Designing a minibinder against a bacterial DUF4440 domain-containing protein

The target was a DUF4440 domain-containing protein from bacteria.

Target sequence: MLKTIIGCFLLFLATGISYAQDETSKQEIIELSKTKWQWMADKEADKLAELFDEKAVFVHMGGSWGKEQEVNIIRSGGIWYKKADIHEVSVEIIDNTAILLNRITLIAEVGGNEVTNPFEVTEVYIKKAEGWKLGSLSFTKLMGFGDQ

Starting binder sequence: SIYTEEEIEDIAEKTEEKIPEGPQAIKNFFKWKKEKGLDDPERSKMILRYLIMQYASEILDLL

Every structure and every effect on binding described here was computed rather than measured.

1. The double swap F29Y+Y50A made a far poorer predicted binder than the starting design, which served as the first parent. In that design, F29 on helix 1 rested against target G111, while Y50 on helix 2 sat among target H60, M61, I79 and V110. The mutant could not be placed on the target with confidence. Removing a large ring from a mostly hydrophobic patch was the likelier cause, but the new hydroxyl at position 29 was not tested separately. Neither swap was kept.

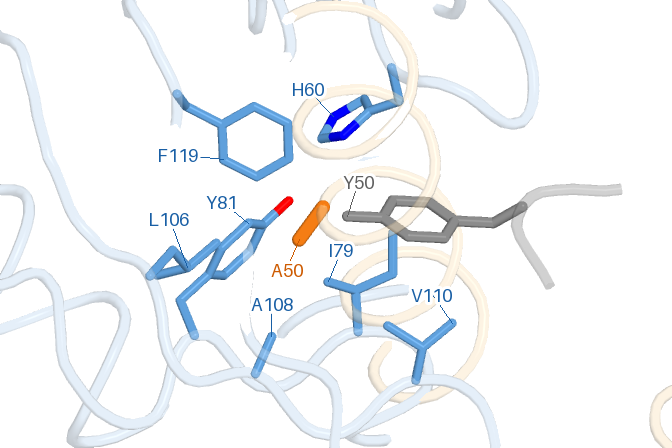
Y50A laid onto the parent's pose, with the old side chain in gray, the new one in orange, and target residues including H60, I79 and V110 in blue. Dashes in these pictures mark polar contacts in a single prediction; some don't hold up in repeat predictions, and the text doesn't count them.

2. With M46R, predicted affinity fell. The arginine on helix 2 lay against target W65 and Q69, as the methionine had, but binder R43 lost touch with target N72. A neutral side chain may have suited the surface beside the tryptophan better, and a second positive charge one turn from R43 may have disturbed that neighbour. The parent retained methionine.

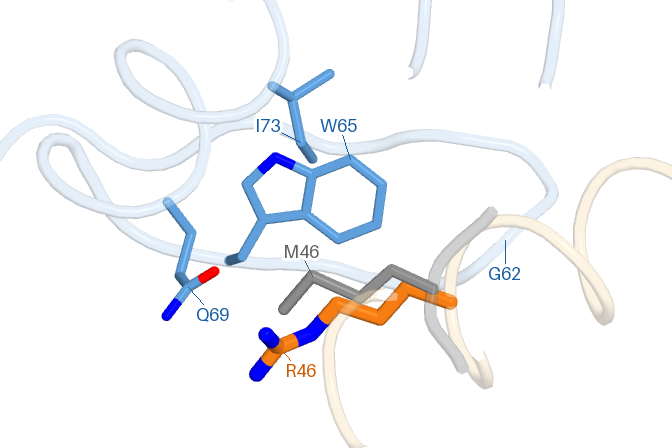
M46R beside target G62, W65, Q69 and I73.

3. The mutant M46L+Q54W was inferior by the score and was set aside. On helix 2, leucine preserved the contacts with target W65 and Q69, and tryptophan still met target V115, but the hydrogen bond from Q54 to target N117 was gone. Elsewhere, binder R49 gained a hydrogen bond to the backbone of target G62, E58 formed a salt bridge with target K141, and D61 reached target M143. These gains evidently did not compensate. The missing bond was a plausible cause, though the leucine may have shared the blame.

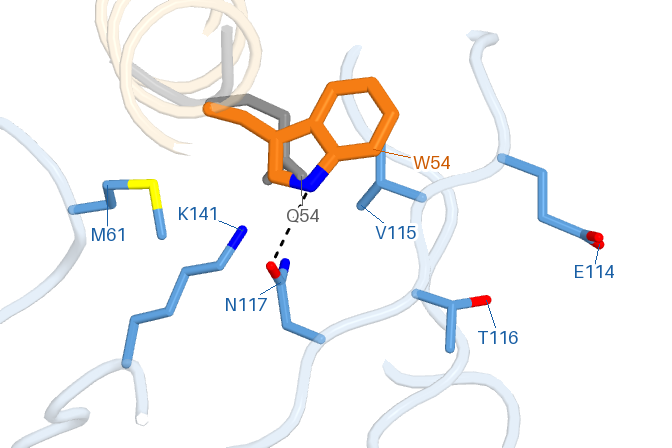
Q54W with target residues including M61, V115, N117 and K141.

4. After L51Y+S57F, the modelled interaction became much weaker. In the parent's helix 2, L51 fitted against target V110 and N113, and the small S57 lay beside target M143. The mutant had no reliable binding pose. Two bulky rings may have crowded a closely fitting helix face, although their separate effects were unknown. Both were discarded.

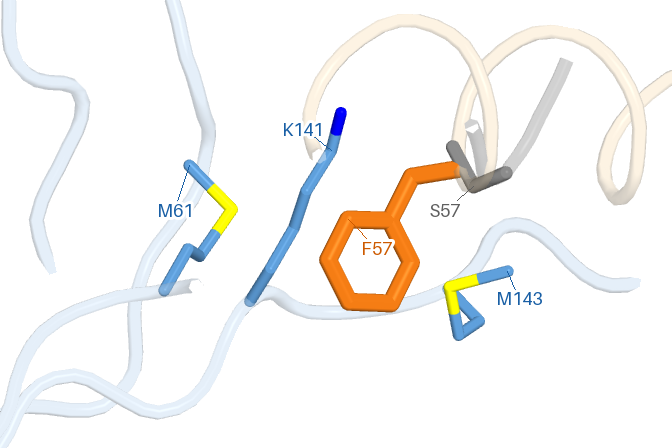
S57F near target M61, K141 and M143.

5. W32H+I47N lowered predicted affinity sharply, and the parent stood. W32 on helix 1 had covered target G77, G78, G111 and G112, while I47 on helix 2 touched target G78 and V110. Glycines leave the backbone exposed, offering a surface on which a broad indole ring can lie. Smaller, more polar residues probably covered this area poorly, but the mutant's placement was too uncertain to show its contacts.

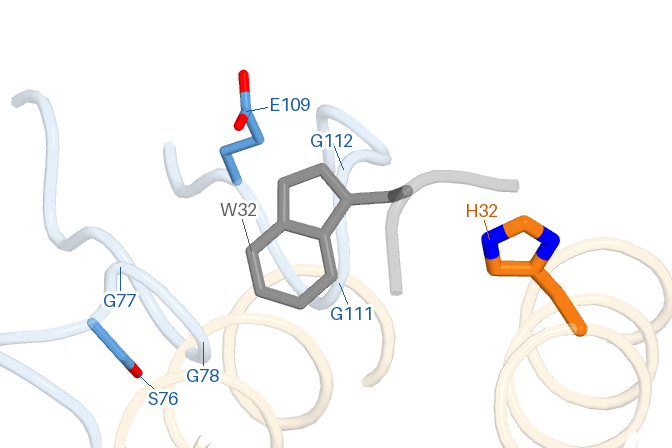
W32H laid onto the parent's pose, with target residues including G77, G78, G111 and G112.

6. A different pair at the same positions, W32Y+I47T, gave a poorer predicted binder than the parent and was dropped. Again, no dependable pose emerged to compare with the parent's hold on the target's glycines and V110. The loss was milder than in mutant 5, perhaps because tyrosine retained a sizeable ring and threonine a branched shape like that of isoleucine. Neither mutant revealed which position mattered more.

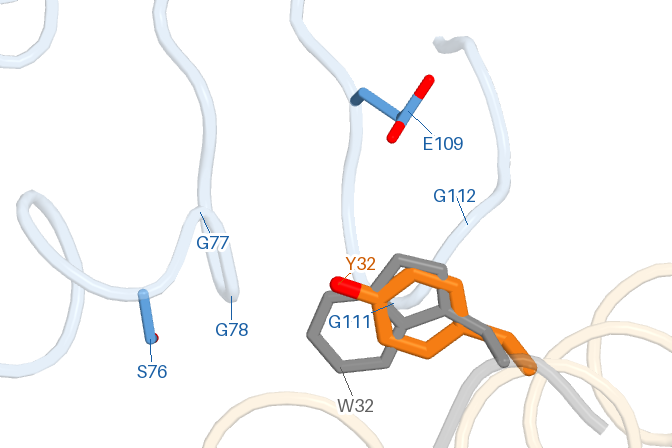
W32Y facing target S76, G77, G78, E109, G111 and G112.

7. The single swap Q54A decreased predicted affinity. The glutamine had leaned on target V115 and formed a hydrogen bond with target N117. Alanine has neither the reach nor the amide for that role, which probably explained the loss, although the mutant's position on the target was uncertain. Glutamine stayed.

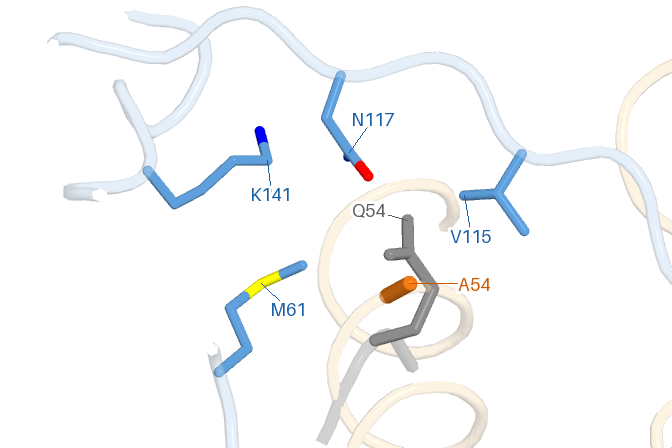
Q54A with target M61, V115, N117 and K141.

8. With R43L, predicted affinity rose. The arginine, near the beginning of helix 2, had lain against target N72 and I73. Leucine touched only I73, and binder M46 now reached that residue too. The target's isoleucine seemed to prefer nonpolar neighbours to a long, charged side chain, though the benefit could have come simply from removing arginine. This mutant became the parent.

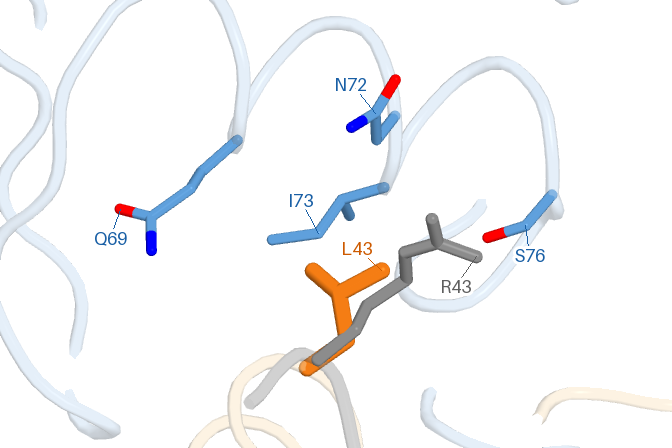
R43L beside target Q69, N72, I73 and S76.

9. Q54L weakened the modelled interaction relative to the new parent. Leucine met target M61, giving up the glutamine's contact with target V115 and its hydrogen bond to target N117. Binder M46 also lost target I73, and I47 lost target V110. New contacts, from L43 to target N72 and from R49 to the backbone of target G62, did not make up the difference. Hydrophobic bulk appeared to be no substitute for the amide, and the swap was rejected.

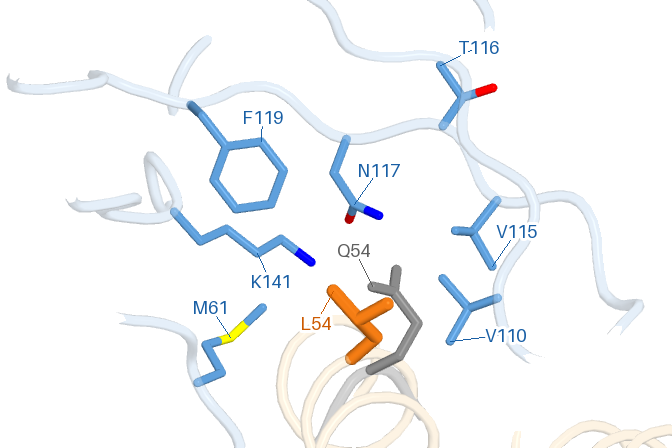
Q54L among target residues including M61, V110, V115 and N117.

10. The mutant L38F+L43G was superior by the score. L38, in the loop between the binder's helices, had made no lasting contact, whereas phenylalanine settled against target I73, S76 and G78. At position 43, leucine's packing against target I73 gave way to a glycine that only grazed target W65 and I73. Binder M46 traded target Q69 and I73 for H60, G62 and G63, and binder Y50 lost target I79. The ring plausibly took over the covering of I73 while glycine made room, but neither swap could be credited alone. Both were carried forward in the new parent.

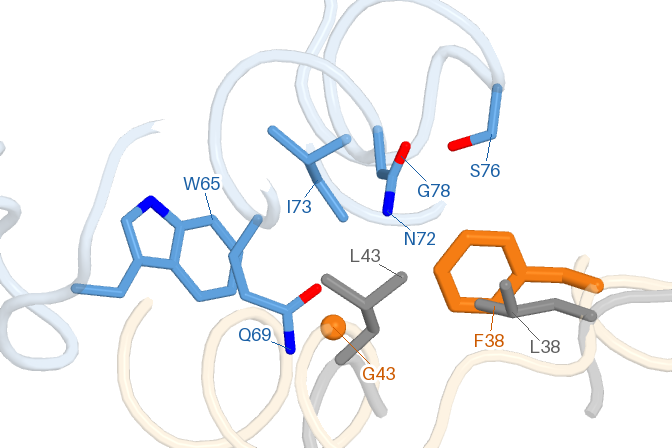
L38F+L43G with target W65, Q69, N72, I73, S76 and G78.

11. E7Q left predicted affinity about the same. Neither glutamate nor glutamine at this helix 1 position made a steady contact with the target, so the lost charge apparently had little bearing on the interface. The parent was retained.

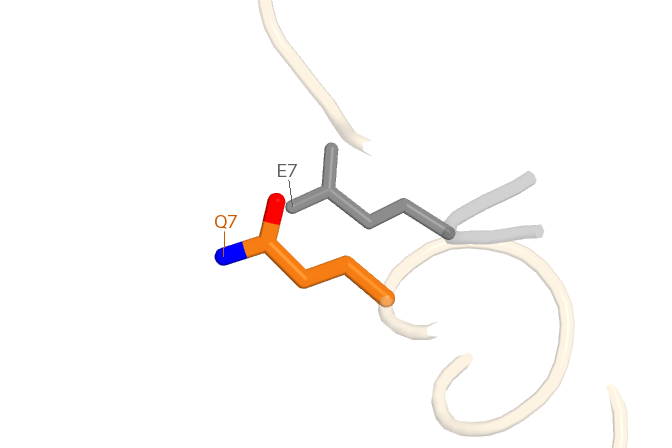
E7Q, with no target residue close enough to be drawn.

12. The F29L mutant was level with the parent by the score and did not replace it. Leucine rested on target G111, as phenylalanine had, although binder F38 lost contact with target G78. An aromatic ring therefore seemed unnecessary at this helix 1 site when another hydrophobic side chain could cover the glycine.

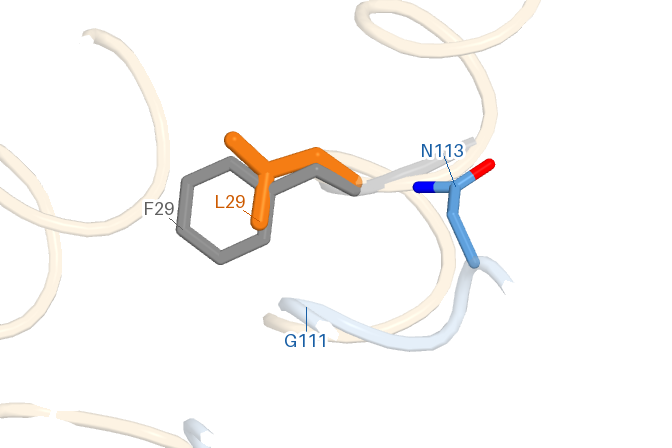
F29L next to target G111 and N113.

13. With D10E+M46P, predicted affinity fell steeply. Position 10 on helix 1 had no lasting target contact in either form. M46 had stretched across target H60, G62, G63, S64 and W65, but proline reached only W65. Binder W32 also lost target G77, and F38 lost target I73 and G78, although Y50 regained target I79. Proline is short and lacks the backbone NH used in helical hydrogen bonding, which made it the likelier culprit, though it was not tested alone. Neither swap was kept.

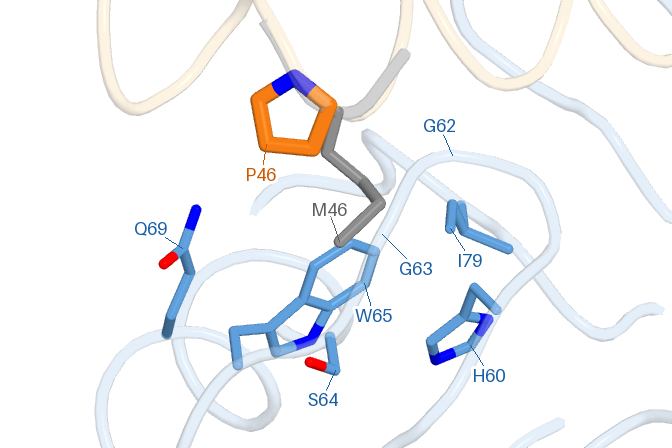
M46P with target residues including H60, G62, G63, S64 and W65.

14. G22M made no appreciable difference to the modelled interaction. Glycine at this helix 1 position had not engaged the target, and the much longer methionine found no steady partner either. Extra hydrophobic surface presumably offered nothing without a target surface to bury it against, and the parent kept glycine.

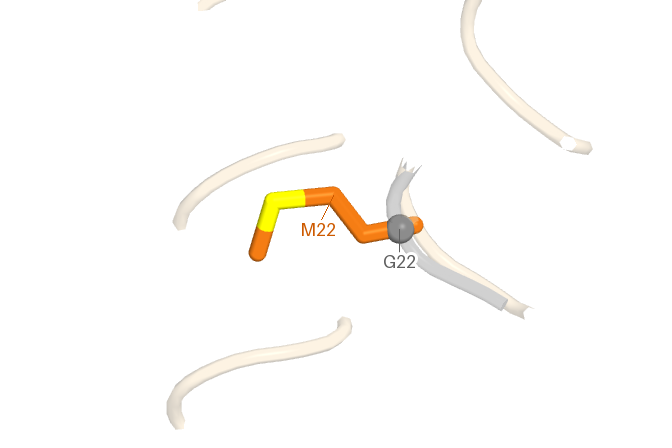
G22M, with no target residue within drawing range.

15. Q54M produced a poorer predicted binder and was discarded. Methionine maintained the contact with target V115 and added target M61, but the hydrogen bond to target N117 disappeared. Binder L51 also lost target N113, and S57 lost the hydrogen bond it made to target K141 in this parent. Because methionine is close to glutamine in length, the result suggested that the polar amide was what mattered, in agreement with the alanine and leucine mutants.

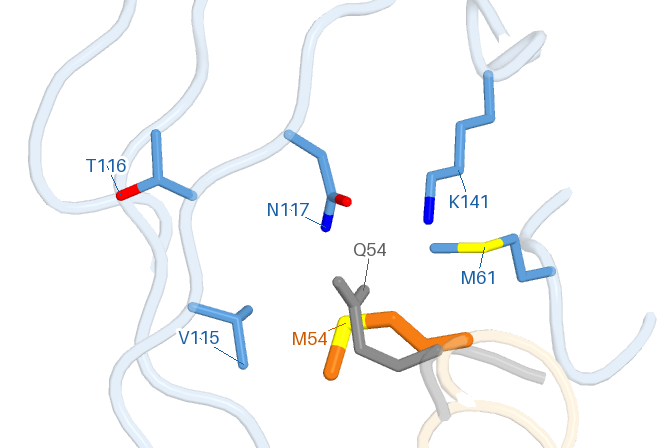
Q54M beside target M61, V115, T116, N117 and K141.

16. After D61E, predicted affinity held steady. Both acids, near the end of helix 2, lay against target M143, and the longer glutamate added a hydrogen bond to the backbone of target G144. A bond at the edge of an interface competes with water, which may explain why this one brought no clear gain. Aspartate stayed.

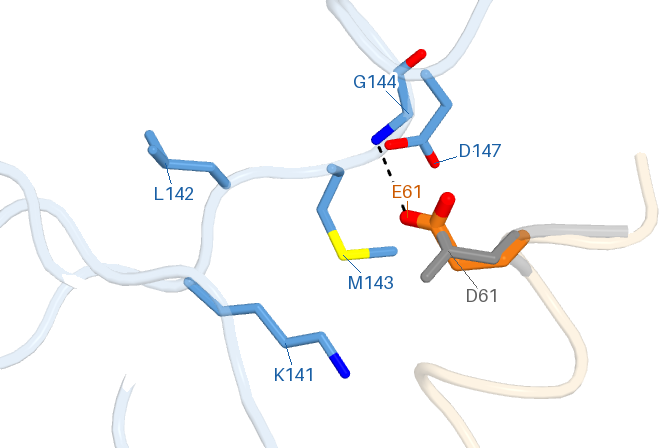
D61E near target K141, L142, M143, G144 and D147.

17. D40H gave neither a better nor a poorer predicted binder. The aspartate in the binder's loop had only brushed target N72 and I73, and histidine made no persistent contact. There was apparently little to lose here, and the parent was unchanged.

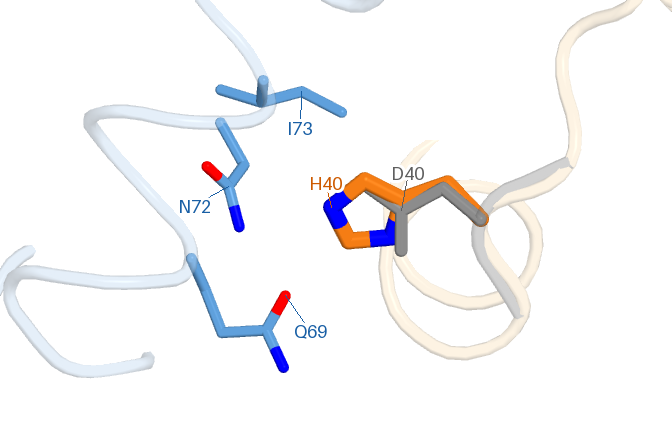
D40H with target Q69, N72 and I73.

18. The pair F29L+S44T roughly matched the parent by the score and was not adopted. As in mutant 12, leucine preserved the contact with target G111 while binder F38 lost target G78. Neither serine nor threonine at position 44 on helix 2 engaged the target steadily. Since F29L alone had been neutral, S44T appeared neutral as well.

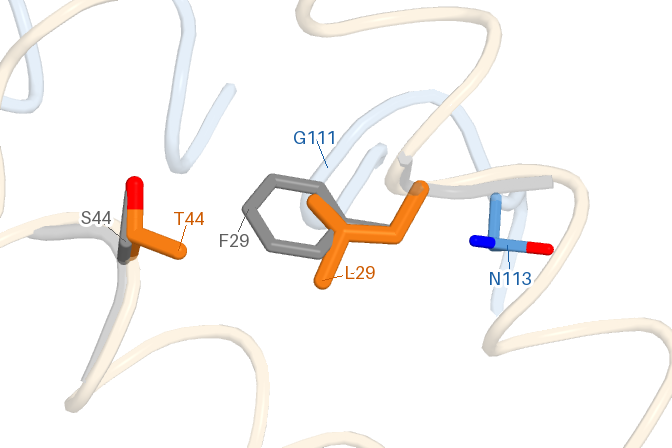
F29L+S44T with target G111 and N113.

19. With E42Q+L51I, the modelled interaction remained about as strong as before. On helix 2, E42 had only skimmed target W65 and Q69, whereas glutamine lay against Q69 and formed a hydrogen bond with it. Isoleucine at position 51, however, kept only a light touch on target V110 and N113, where leucine had fitted closely. A gain and a loss may have cancelled, or both swaps may have mattered little. The parent stood.

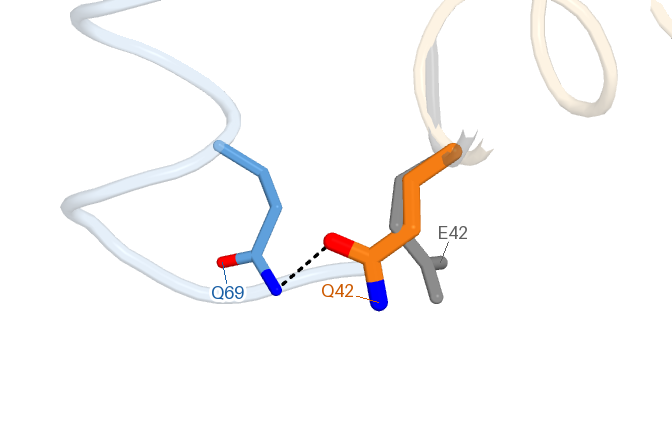
E42Q beside target Q69.

The best design was mutant 10, which differed from the starting design by L38F+R43G, with position 43 having passed through leucine. It was a far better predicted binder than the starting design, and its interface was modelled with confidence.

Final binder sequence: SIYTEEEIEDIAEKTEEKIPEGPQAIKNFFKWKKEKGFDDPEGSKMILRYLIMQYASEILDLL

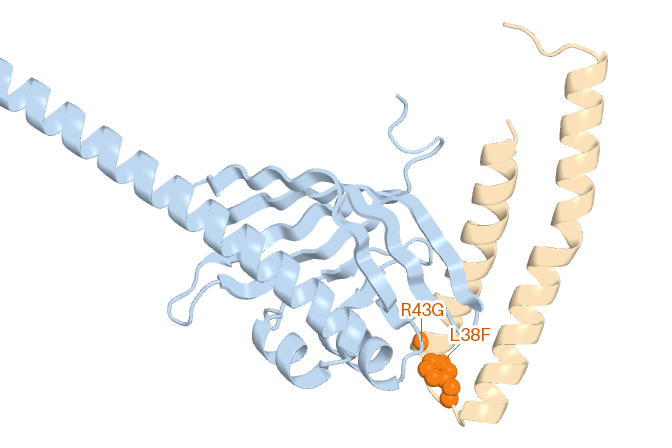
The whole final complex, with the target in pale blue, the binder in pale orange, and the L38F+R43G swaps as orange spheres.

For this target, the predictions favored a binder that covered the glycine-rich loops and nearby hydrophobic residues with large, mostly nonpolar side chains. Binder W32 lay over target G77, G78, G111 and G112, with I47 beside it on target G78, V110 and G111. Binder M46 spanned target H60 and G62 through W65, and Y50 met target M61 and V110. Near target I73, the favored arrangement was an aromatic F38 together with a glycine at position 43. The evidence for W32, F38, G43, I47 and Y50 came from paired swaps, so their individual shares remained uncertain.

Among the polar contacts, the clearest preference was for glutamine at binder position 54, hydrogen-bonded to target N117. The final model also had hydrogen bonds from binder N28 and the A25 backbone to target N113, and from binder S57 to target K141. Position 29 accepted phenylalanine or leucine, position 61 accepted either acid, and the swaps tried at positions 7, 22, 40 and 44 made little difference.

The predictions argued against arginine at binder position 43 or 46 and against nonpolar replacements for Q54. With the caution due to paired swaps, they also argued against proline at 46, alanine at 50, smaller and more polar residues at 32 and 47, and bulky rings at 51 and 57 together.